# Nanobody substitutions against ribosomal protein uL23

The target was large ribosomal subunit protein uL23 from Trueperaceae.

Target sequence: MNPHDILLRPVLSEKAVNIIGAGKYSFFVHPHANRSQVKTAVERVFNVDVTKINMQNVRSKEKRLGKYVGRTPKRKKAIVTLAEGQRIQQLEGLT

Starting nanobody (both chains numbered sequentially, without an antibody scheme): EVQLVESGGGLVQAGGSLRLSCVASGITISDRLLAWYRQPPGNERDWVATIVGDSTKYADSVKGRFTVSRDNAKNTLYLQMNSLEPEDTATYYCWDFILNIWGQGTLVTVSS

The predicted pose of the binder on its target:
Amino acid sequence: MNPHDILLRPVLSEKAVNIIGAGKYSFFVHPHANRSQVKTAVERVFNVDVTKINMQNVRSKEKRLGKYVGRTPKRKKAIVTLAEGQRIQQLEGLT
Amino acid sequence: EVQLVESGGGLVQAGGSLRLSCVASGITISDRLLAWYRQPPGNERDWVATIVGDSTKYADSVKGRFTVSRDNAKNTLYLQMNSLEPEDTATYYCWDFILNIWGQGTLVTVSS
Repeated sequence: MNPHDILLRPVLSEKAVNIIGAGKYSFFVHPHANRSQVKTAVERVFNVDVTKINMQNVRSKEKRLGKYVGRTPKRKKAIVTLAEGQRIQQLEGLT
Repeated sequence: EVQLVESGGGLVQAGGSLRLSCVASGITISDRLLAWYRQPPGNERDWVATIVGDSTKYADSVKGRFTVSRDNAKNTLYLQMNSLEPEDTATYYCWDFILNIWGQGTLVTVSS
């Protein structure tokens, strides 16, 4: 699985944006991605050094539409911490 | 190979309008985060607008004048620029988040 299949999109919630100042960037990633794959993908795509990664599975939620019940898709988030002084400036402008 | 190719730039008088295009190849642009940036002469590249899904955001300097959109059938990102001002003069670039790639840019010159 190449790096470009790992990163899906940045997480742009208020909480995720607020921690950018602390060098922490949040991404939705492929559900099967592991910590090492995410580290490699971010480092290669943005030419940065990742010092820490926190992974979390985003819970699939039950969704009701009349008598039919479905679920939201599974998602996985990664919060990456960059080395001191490194930034992904493109993501800072998106707020 | 993935490419973004901007077009539609040119010379326009203040108050005029232009529509920029960014044609993508090698990727499907639906559901992707795409953005427009611009680089005024002698300055750094500045963010202009972002689109992800149906959500759009704009820099304060262009809000109300510029509209970002996409046509998934043509695999093309657009920037409609209205009420152009001389300070909008710049090379305009489209950007793809996943690949962190840029197009070659298209020059917009706004004369008074």

All structures and binding outcomes here came from computational prediction rather than measurement.

## The binder's CDR loops

Round 1 made p.Leu33Ile in CDR1. The starting design could not be placed reliably on the target, so Leu33 had no known partners. The variant was predicted to bind worse. It also lacked a dependable pose, leaving no contacts to explain the result.

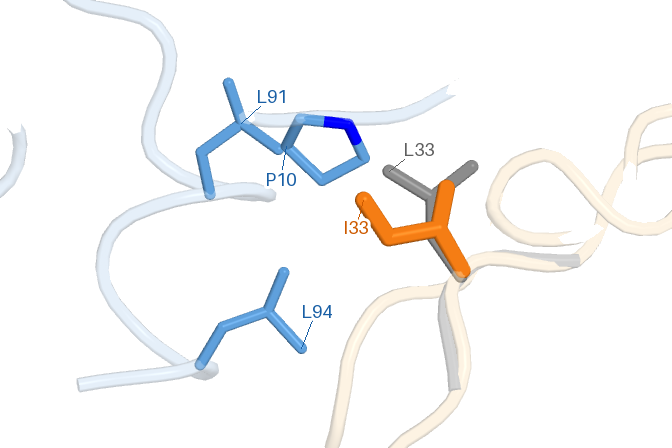
p.Leu33Ile with target Pro10, Leu91 and Leu94, the old binder overlaid on the new pose (old side chain gray, new orange, target residues blue). Only one of the repeated predictions is pictured each time, with dashes for its possible hydrogen bonds; some don't hold up in repeat predictions, and the text doesn't count them.

Round 2 returned to the start and combined p.Asp31Tyr and p.Leu33Ile in CDR1 with p.Ile98Leu in CDR3, all at positions without established contacts. The modelled interaction got weaker. Placement stayed uncertain, and no single substitution could be blamed.

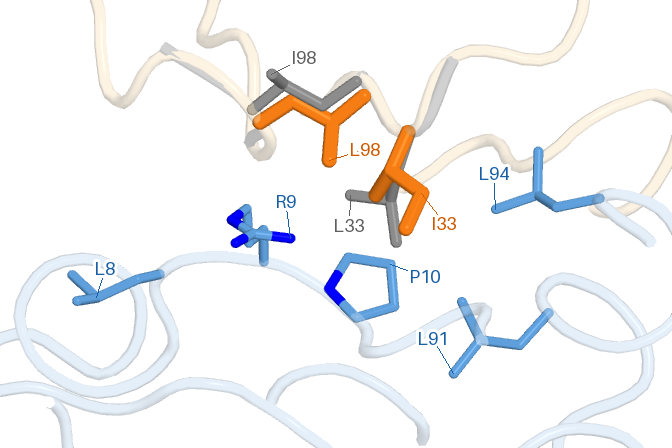
p.Ile98Leu and p.Leu33Ile with target Leu8, Arg9, Pro10, Leu91 and Leu94, the old binder overlaid on the new pose.

Round 3 added a hydroxyl to a CDR3 ring through p.Phe97Tyr, again with the old residue's partners unknown. Predicted binding worsened. No trustworthy complex emerged to show why, and the start remained the working design.

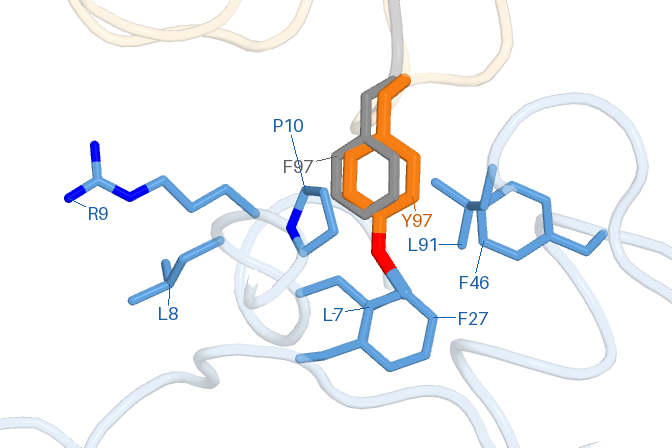
p.Phe97Tyr with target Leu7 to Pro10, Phe27, Phe46 and Leu91.

Round 4 made p.Val52Asp in CDR2, where the valine had no defined contacts. This variant was predicted to bind better and became the working design. A credible pose appeared, with Asp52 lying against target Arg9 and forming a salt bridge to it. Pairing opposite charges, which valine could not do, probably helped fix the binder's orientation.

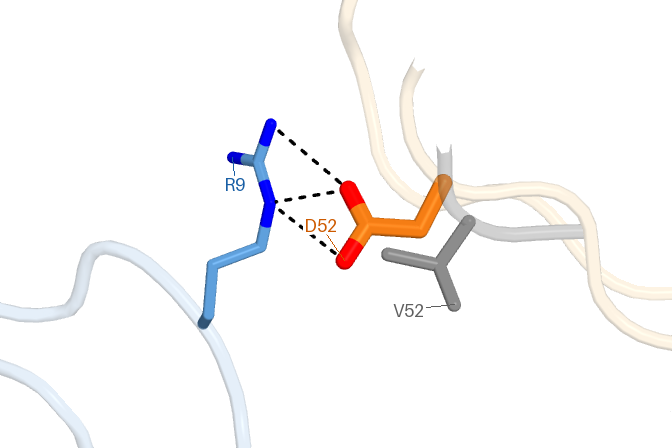
p.Val52Asp with target Arg9.

## CDR3 and the surrounding contacts

Round 5 made p.Ile98Gly, at a residue whose backbone had hydrogen-bonded to target His4. The modelled interaction got stronger, and the substitution was kept. Gly98 only brushed target Leu7 and Val45, so new contacts did not explain the gain. Removing a branched side chain may have relieved crowding or let the loop bend more easily.

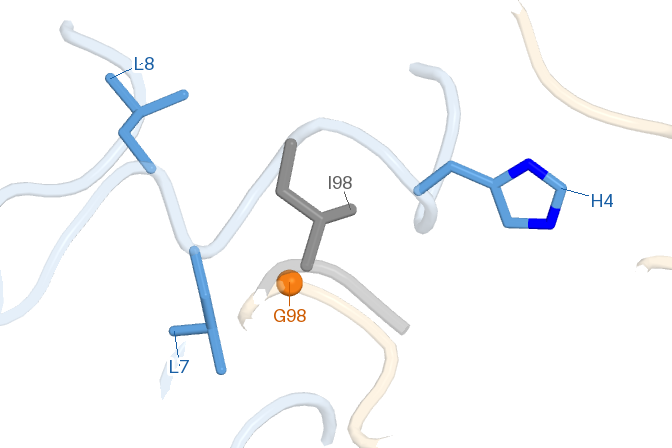
p.Ile98Gly with target His4, Leu7 and Leu8.

Round 6 combined p.Trp95Phe, p.Phe97Trp and p.Leu99Trp. Binder Trp95 had rested on target Gln90, and Leu99 on target His4. Binder Phe97 had occupied a largely nonpolar patch formed by target Leu7, Leu8, Arg9, Pro10, Phe27, Phe46 and Leu91. The variant was predicted to bind far worse and had no reliable pose. Tryptophan may have been too large for that patch, though either other substitution could have contributed.

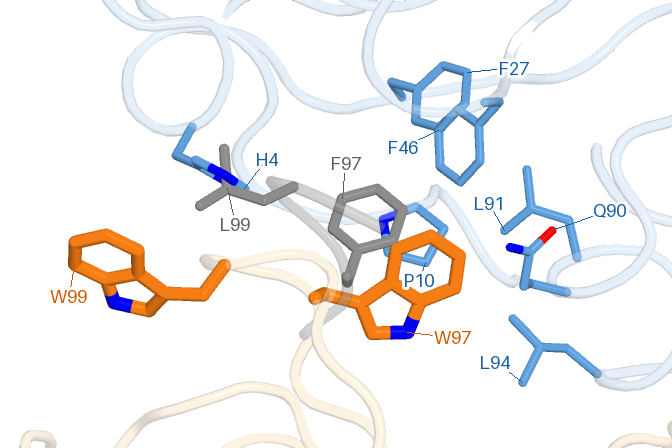
p.Phe97Trp and p.Leu99Trp with target His4, Pro10, Phe27, Phe46, Gln90, Leu91 and Leu94.

Round 7 brought together p.Gly26Leu, p.Asp31Lys and p.Trp95Tyr. Binder Gly26 had grazed target His4, the Asp31 backbone had hydrogen-bonded to target Arg9, and Trp95 had leaned on target Gln90. Predicted binding fell sharply, and the placement became uncertain. Lysine may have been repelled by the nearby arginine, but added bulk at 26 or a smaller ring at 95 could also have mattered.

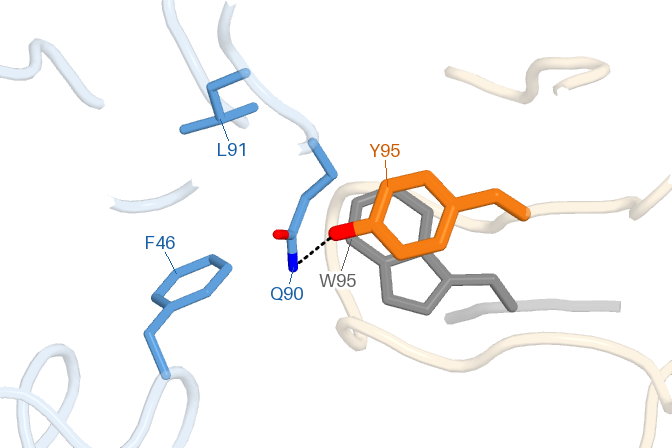
p.Trp95Tyr with target Phe46, Gln90 and Leu91.

Round 8 paired p.Arg32Glu with p.Phe97Leu. Binder Arg32 had formed a salt bridge with target Asp5 and a hydrogen bond to the target His4 backbone, while Phe97 had filled the nonpolar patch. The modelled interaction got much weaker, with no dependable pose remaining. Glutamate would have faced a like charge at Asp5, and leucine would have covered less of the patch, so either was a plausible cause.

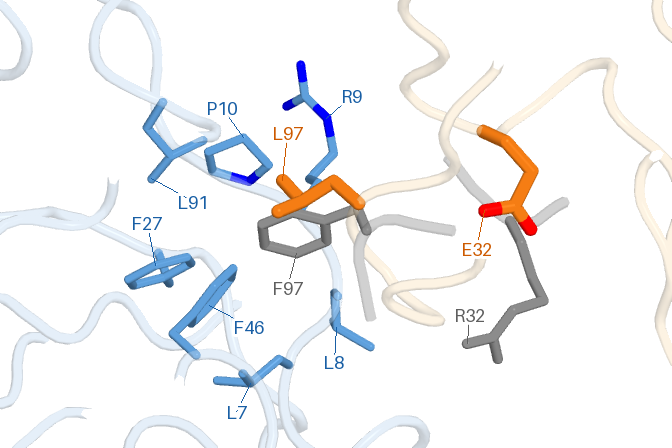
p.Phe97Leu and p.Arg32Glu with target Leu7 to Pro10, Phe27, Phe46 and Leu91.

Round 9 comprised p.Thr50Val, p.Phe97Ala and p.Asn100Phe. Binder Thr50 had just reached target Leu94, and Phe97 had sat in its patch. Binder Asn100 had nestled against target Val45 and Phe46, hydrogen-bonding to the Val45 backbone and to target Gln90. The combination was predicted to bind far worse and could not be placed with confidence. Alanine probably left the patch unfilled, and phenylalanine could not supply the asparagine's hydrogen bonds, though the effects were not separable.

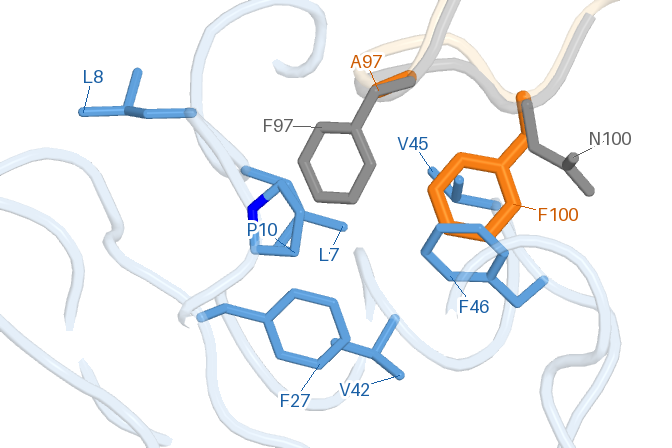
p.Phe97Ala and p.Asn100Phe with target Leu7, Leu8, Pro10, Phe27, Val42, Val45 and Phe46, the variant overlaid on the earlier pose.

## Around target Pro10 and Gln90

Round 10 joined p.Leu33His with p.Gly98Ala. Binder Leu33 had lain against target Pro10, and Gly98 had skimmed target Leu7 and Val45. Predicted binding improved, and both substitutions entered the working design. His33 still met Pro10, Ala98 added a light touch on target Leu8, and binder Tyr37 now rested on target Gln90. A flat imidazole may have suited the proline ring, but neither substitution was tested alone.

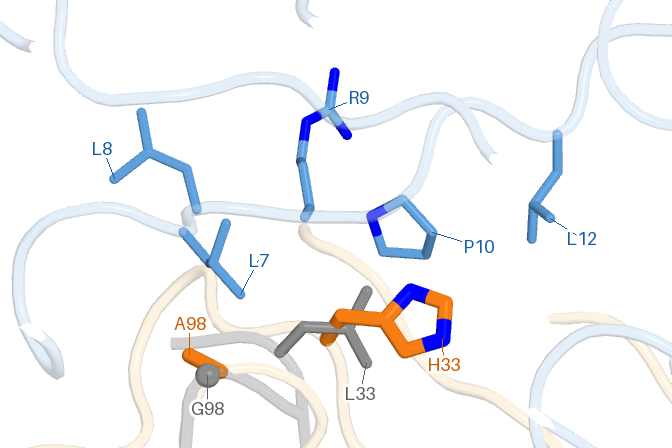
p.Leu33His and p.Gly98Ala with target Leu7 to Pro10 and Leu12.

Round 11 made p.Thr50Ile and p.Phe97Leu. Binder Thr50 had been marginally in contact with target Leu94, while Phe97 had pressed on target Leu8, Arg9, Pro10, Phe27, Phe46 and Leu91. The modelled interaction weakened greatly and lost its defined pose. Leucine at 97 had now accompanied large losses with different partners, suggesting that the patch needed the phenyl ring, although Ile50 was not ruled out.

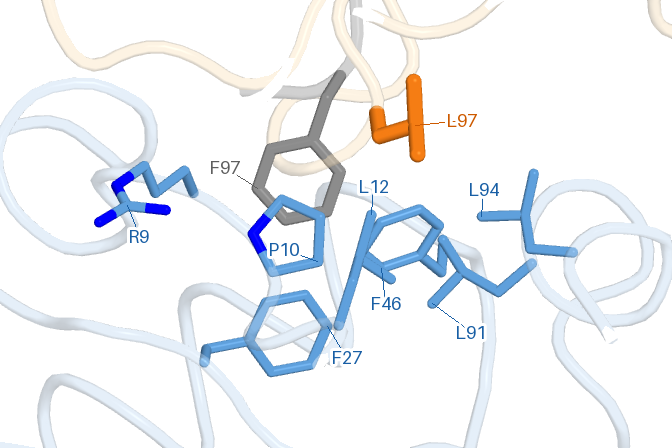
p.Phe97Leu with target Arg9, Pro10, Leu12, Phe27, Phe46, Leu91 and Leu94.

Round 12 combined p.His33Arg, p.Asp52Trp and p.Trp95Asn. The old residues had touched target Pro10, Arg9 and Gln90, respectively. The variant was predicted to bind much worse, and its position on the target was unresolved. Removing the Asp52 salt bridge was a likely contributor, given round 4. Extra positive charge at 33 and a missing ring at 95 may have compounded the loss.

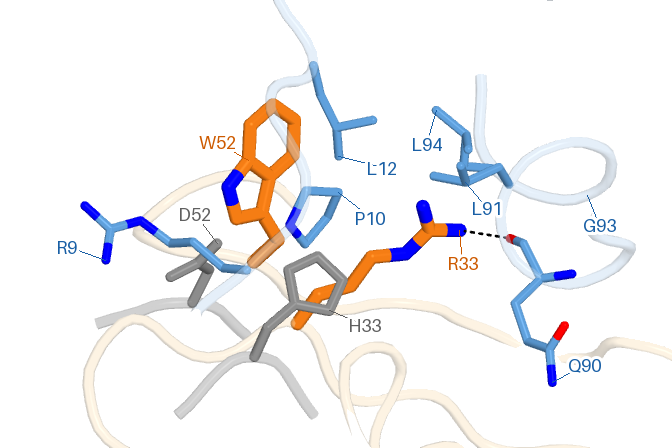
p.His33Arg and p.Asp52Trp with target Arg9, Pro10, Leu12, Gln90, Leu91, Gly93 and Leu94.

Round 13 made p.Trp95Tyr, p.Phe97Tyr and p.Leu99Ile, replacing residues that had met target Gln90, the nonpolar patch and target His4, respectively. Although each substitution was conservative, the modelled interaction got far weaker, leaving no credible pose. Tyr97 had also done worse alone in round 3, and burying its hydroxyl among nonpolar groups may have been costly. The other substitutions' shares remained unknown.

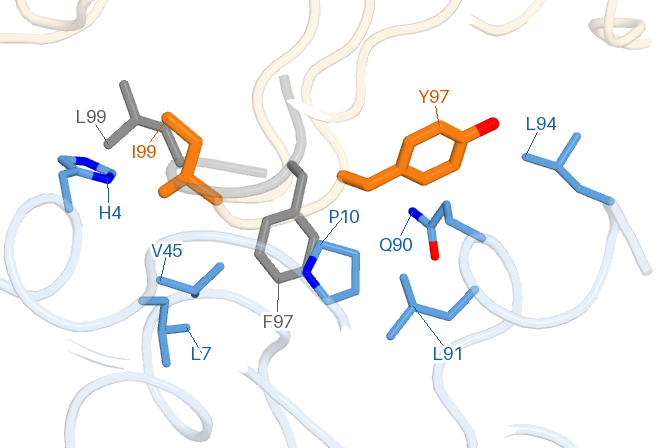
p.Phe97Tyr and p.Leu99Ile with target His4, Leu7, Pro10, Val45, Gln90, Leu91 and Leu94.

Round 14 made p.Asn100Gly alone. The asparagine had packed against target Val45 and Phe46 and hydrogen-bonded to the Val45 backbone and target Gln90. Predicted binding was far worse. Gly100 kept only a faint contact with Val45, and binder Trp102 came away from Gln90. Binder Trp47 gained target Gly93 and binder Trp95 gained Phe46, evidently without compensating. The asparagine side chain probably secured this edge through both shape and hydrogen bonding.

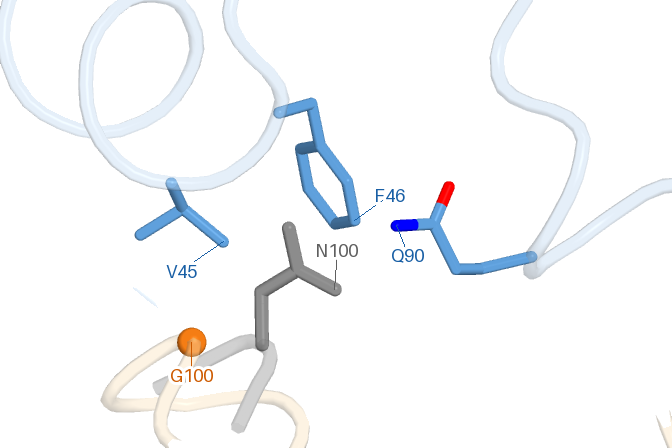
p.Asn100Gly with target Val45, Phe46 and Gln90.

## The target's N-terminal segment

Round 15 combined p.Asp31Asn, p.Ala98Gly and p.Leu99Ser. Binder Asp31 had by then no consistent partner, Ala98 had brushed target Leu7, Leu8 and Val45, and Leu99 had rested on target His4. The variant was predicted to bind better and became the working design. Asn31 hydrogen-bonded to target Arg9, Ser99 still met His4, and Gly98 now grazed His4 too.

The pose also shifted. Binder Val2 and Ile27 settled against target His4, and the binder Gly26 backbone hydrogen-bonded to target Asn2. Meanwhile, binder Tyr37 and Trp47 left target Gln90 and Leu94, respectively. Smaller CDR3 side chains may have made room for this movement, though the gain belonged to the set as a whole.

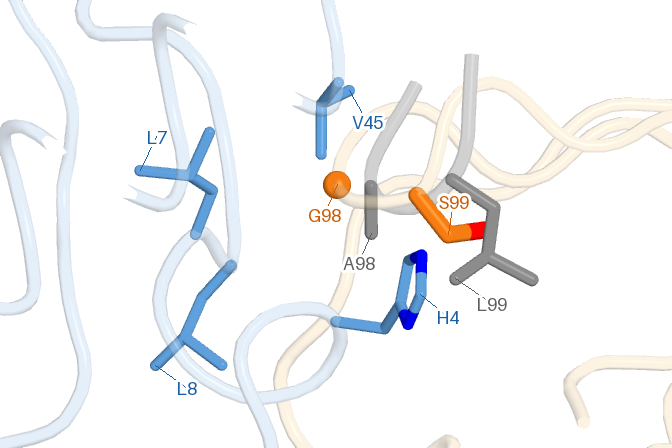
p.Ala98Gly and p.Leu99Ser with target His4, Leu7, Leu8 and Val45.

Round 16 made p.Arg32Pro. The arginine had paired with target Asp5, hydrogen-bonded to the target His4 backbone and lain along target Leu8. The modelled interaction got much weaker, and no reliable pose survived. Proline offered neither the charge nor the hydrogen-bond donors, and may have distorted CDR1. Together with round 8, this suggested that the arginine was an anchor.

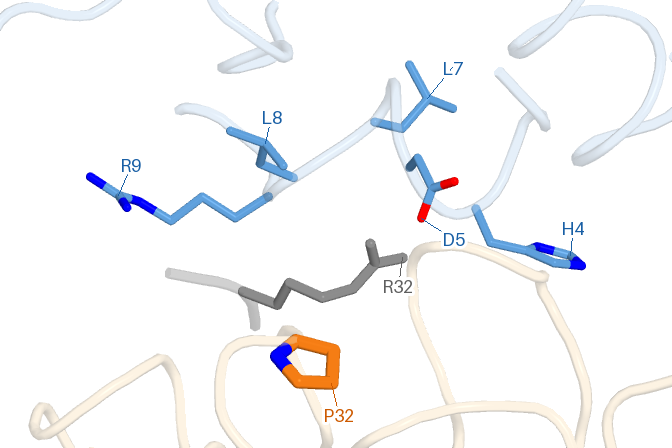
p.Arg32Pro with target His4, Asp5, Leu7, Leu8 and Arg9.

Round 17 paired p.Gly98Ser with p.Ser99Leu. Binder Gly98 had lightly touched target His4, Leu7, Leu8 and Val45, and Ser99 had sat against His4. The pair was predicted to bind worse and was not kept. Ser98 hydrogen-bonded to the backbone of target Leu7 and Leu8, and Leu99 still met His4. The pose moved, adding contacts from binder Asn31, Tyr37 and Phe97 but undoing those that binder Val2, Gly26 and Ile27 had gained in round 15. The added bulk may have displaced the binder from the target's N-terminus, outweighing the new hydrogen bonds.

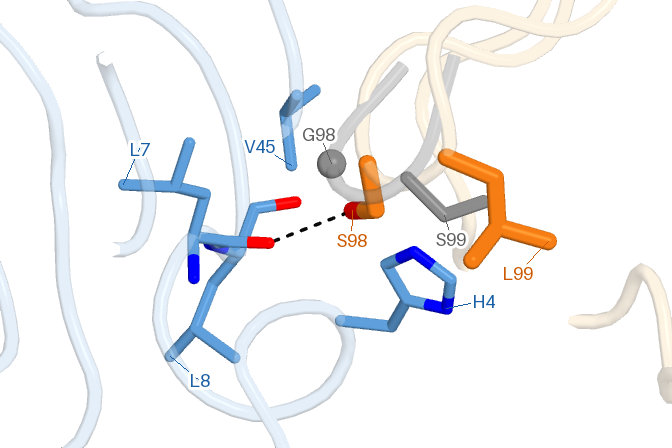
p.Gly98Ser and p.Ser99Leu with target His4, Leu7, Leu8 and Val45.

## The resulting interface

The best design overall came from round 15 and carried p.Asp31Asn, p.Leu33His, p.Val52Asp, p.Ile98Gly and p.Leu99Ser. It was predicted to bind far better than the start, with a confidently modelled interface.

Final sequence: EVQLVESGGGLVQAGGSLRLSCVASGITISNRHLAWYRQPPGNERDWVATIDGDSTKYADSVKGRFTVSRDNAKNTLYLQMNSLEPEDTATYYCWDFGSNIWGQGTLVTVSS

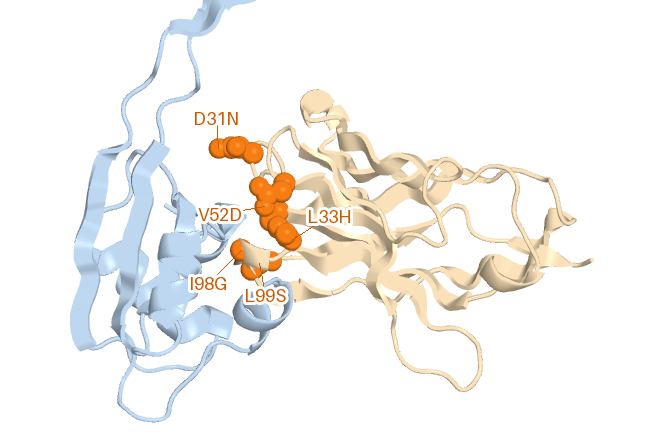
The whole final complex, with the target pale blue, the binder pale orange and side chains that differ from the start as orange spheres.

The predictions favored a nonpolar center bordered by complementary charges. Binder Phe97 covered target Arg9, Pro10, Phe27, Phe46, Leu91 and Leu94, and every variant replacing it fared worse. Single substitutions supported an acidic residue at binder 52 for target Arg9, arginine at 32 for target Asp5, and asparagine at 100 beside target Phe46 and Gln90. A small residue was favored at binder 98.

Evidence from combined substitutions was less direct, but supported binder Trp95 against target Gln90 and Leu94, His33 against target Pro10, Asn31 at target Arg9, and a compact Ser99 beside target His4. The predictions argued against resizing or hydroxylating the ring at 97, removing either salt bridge, stripping the side chain from 100, and crowding positions 98 and 99.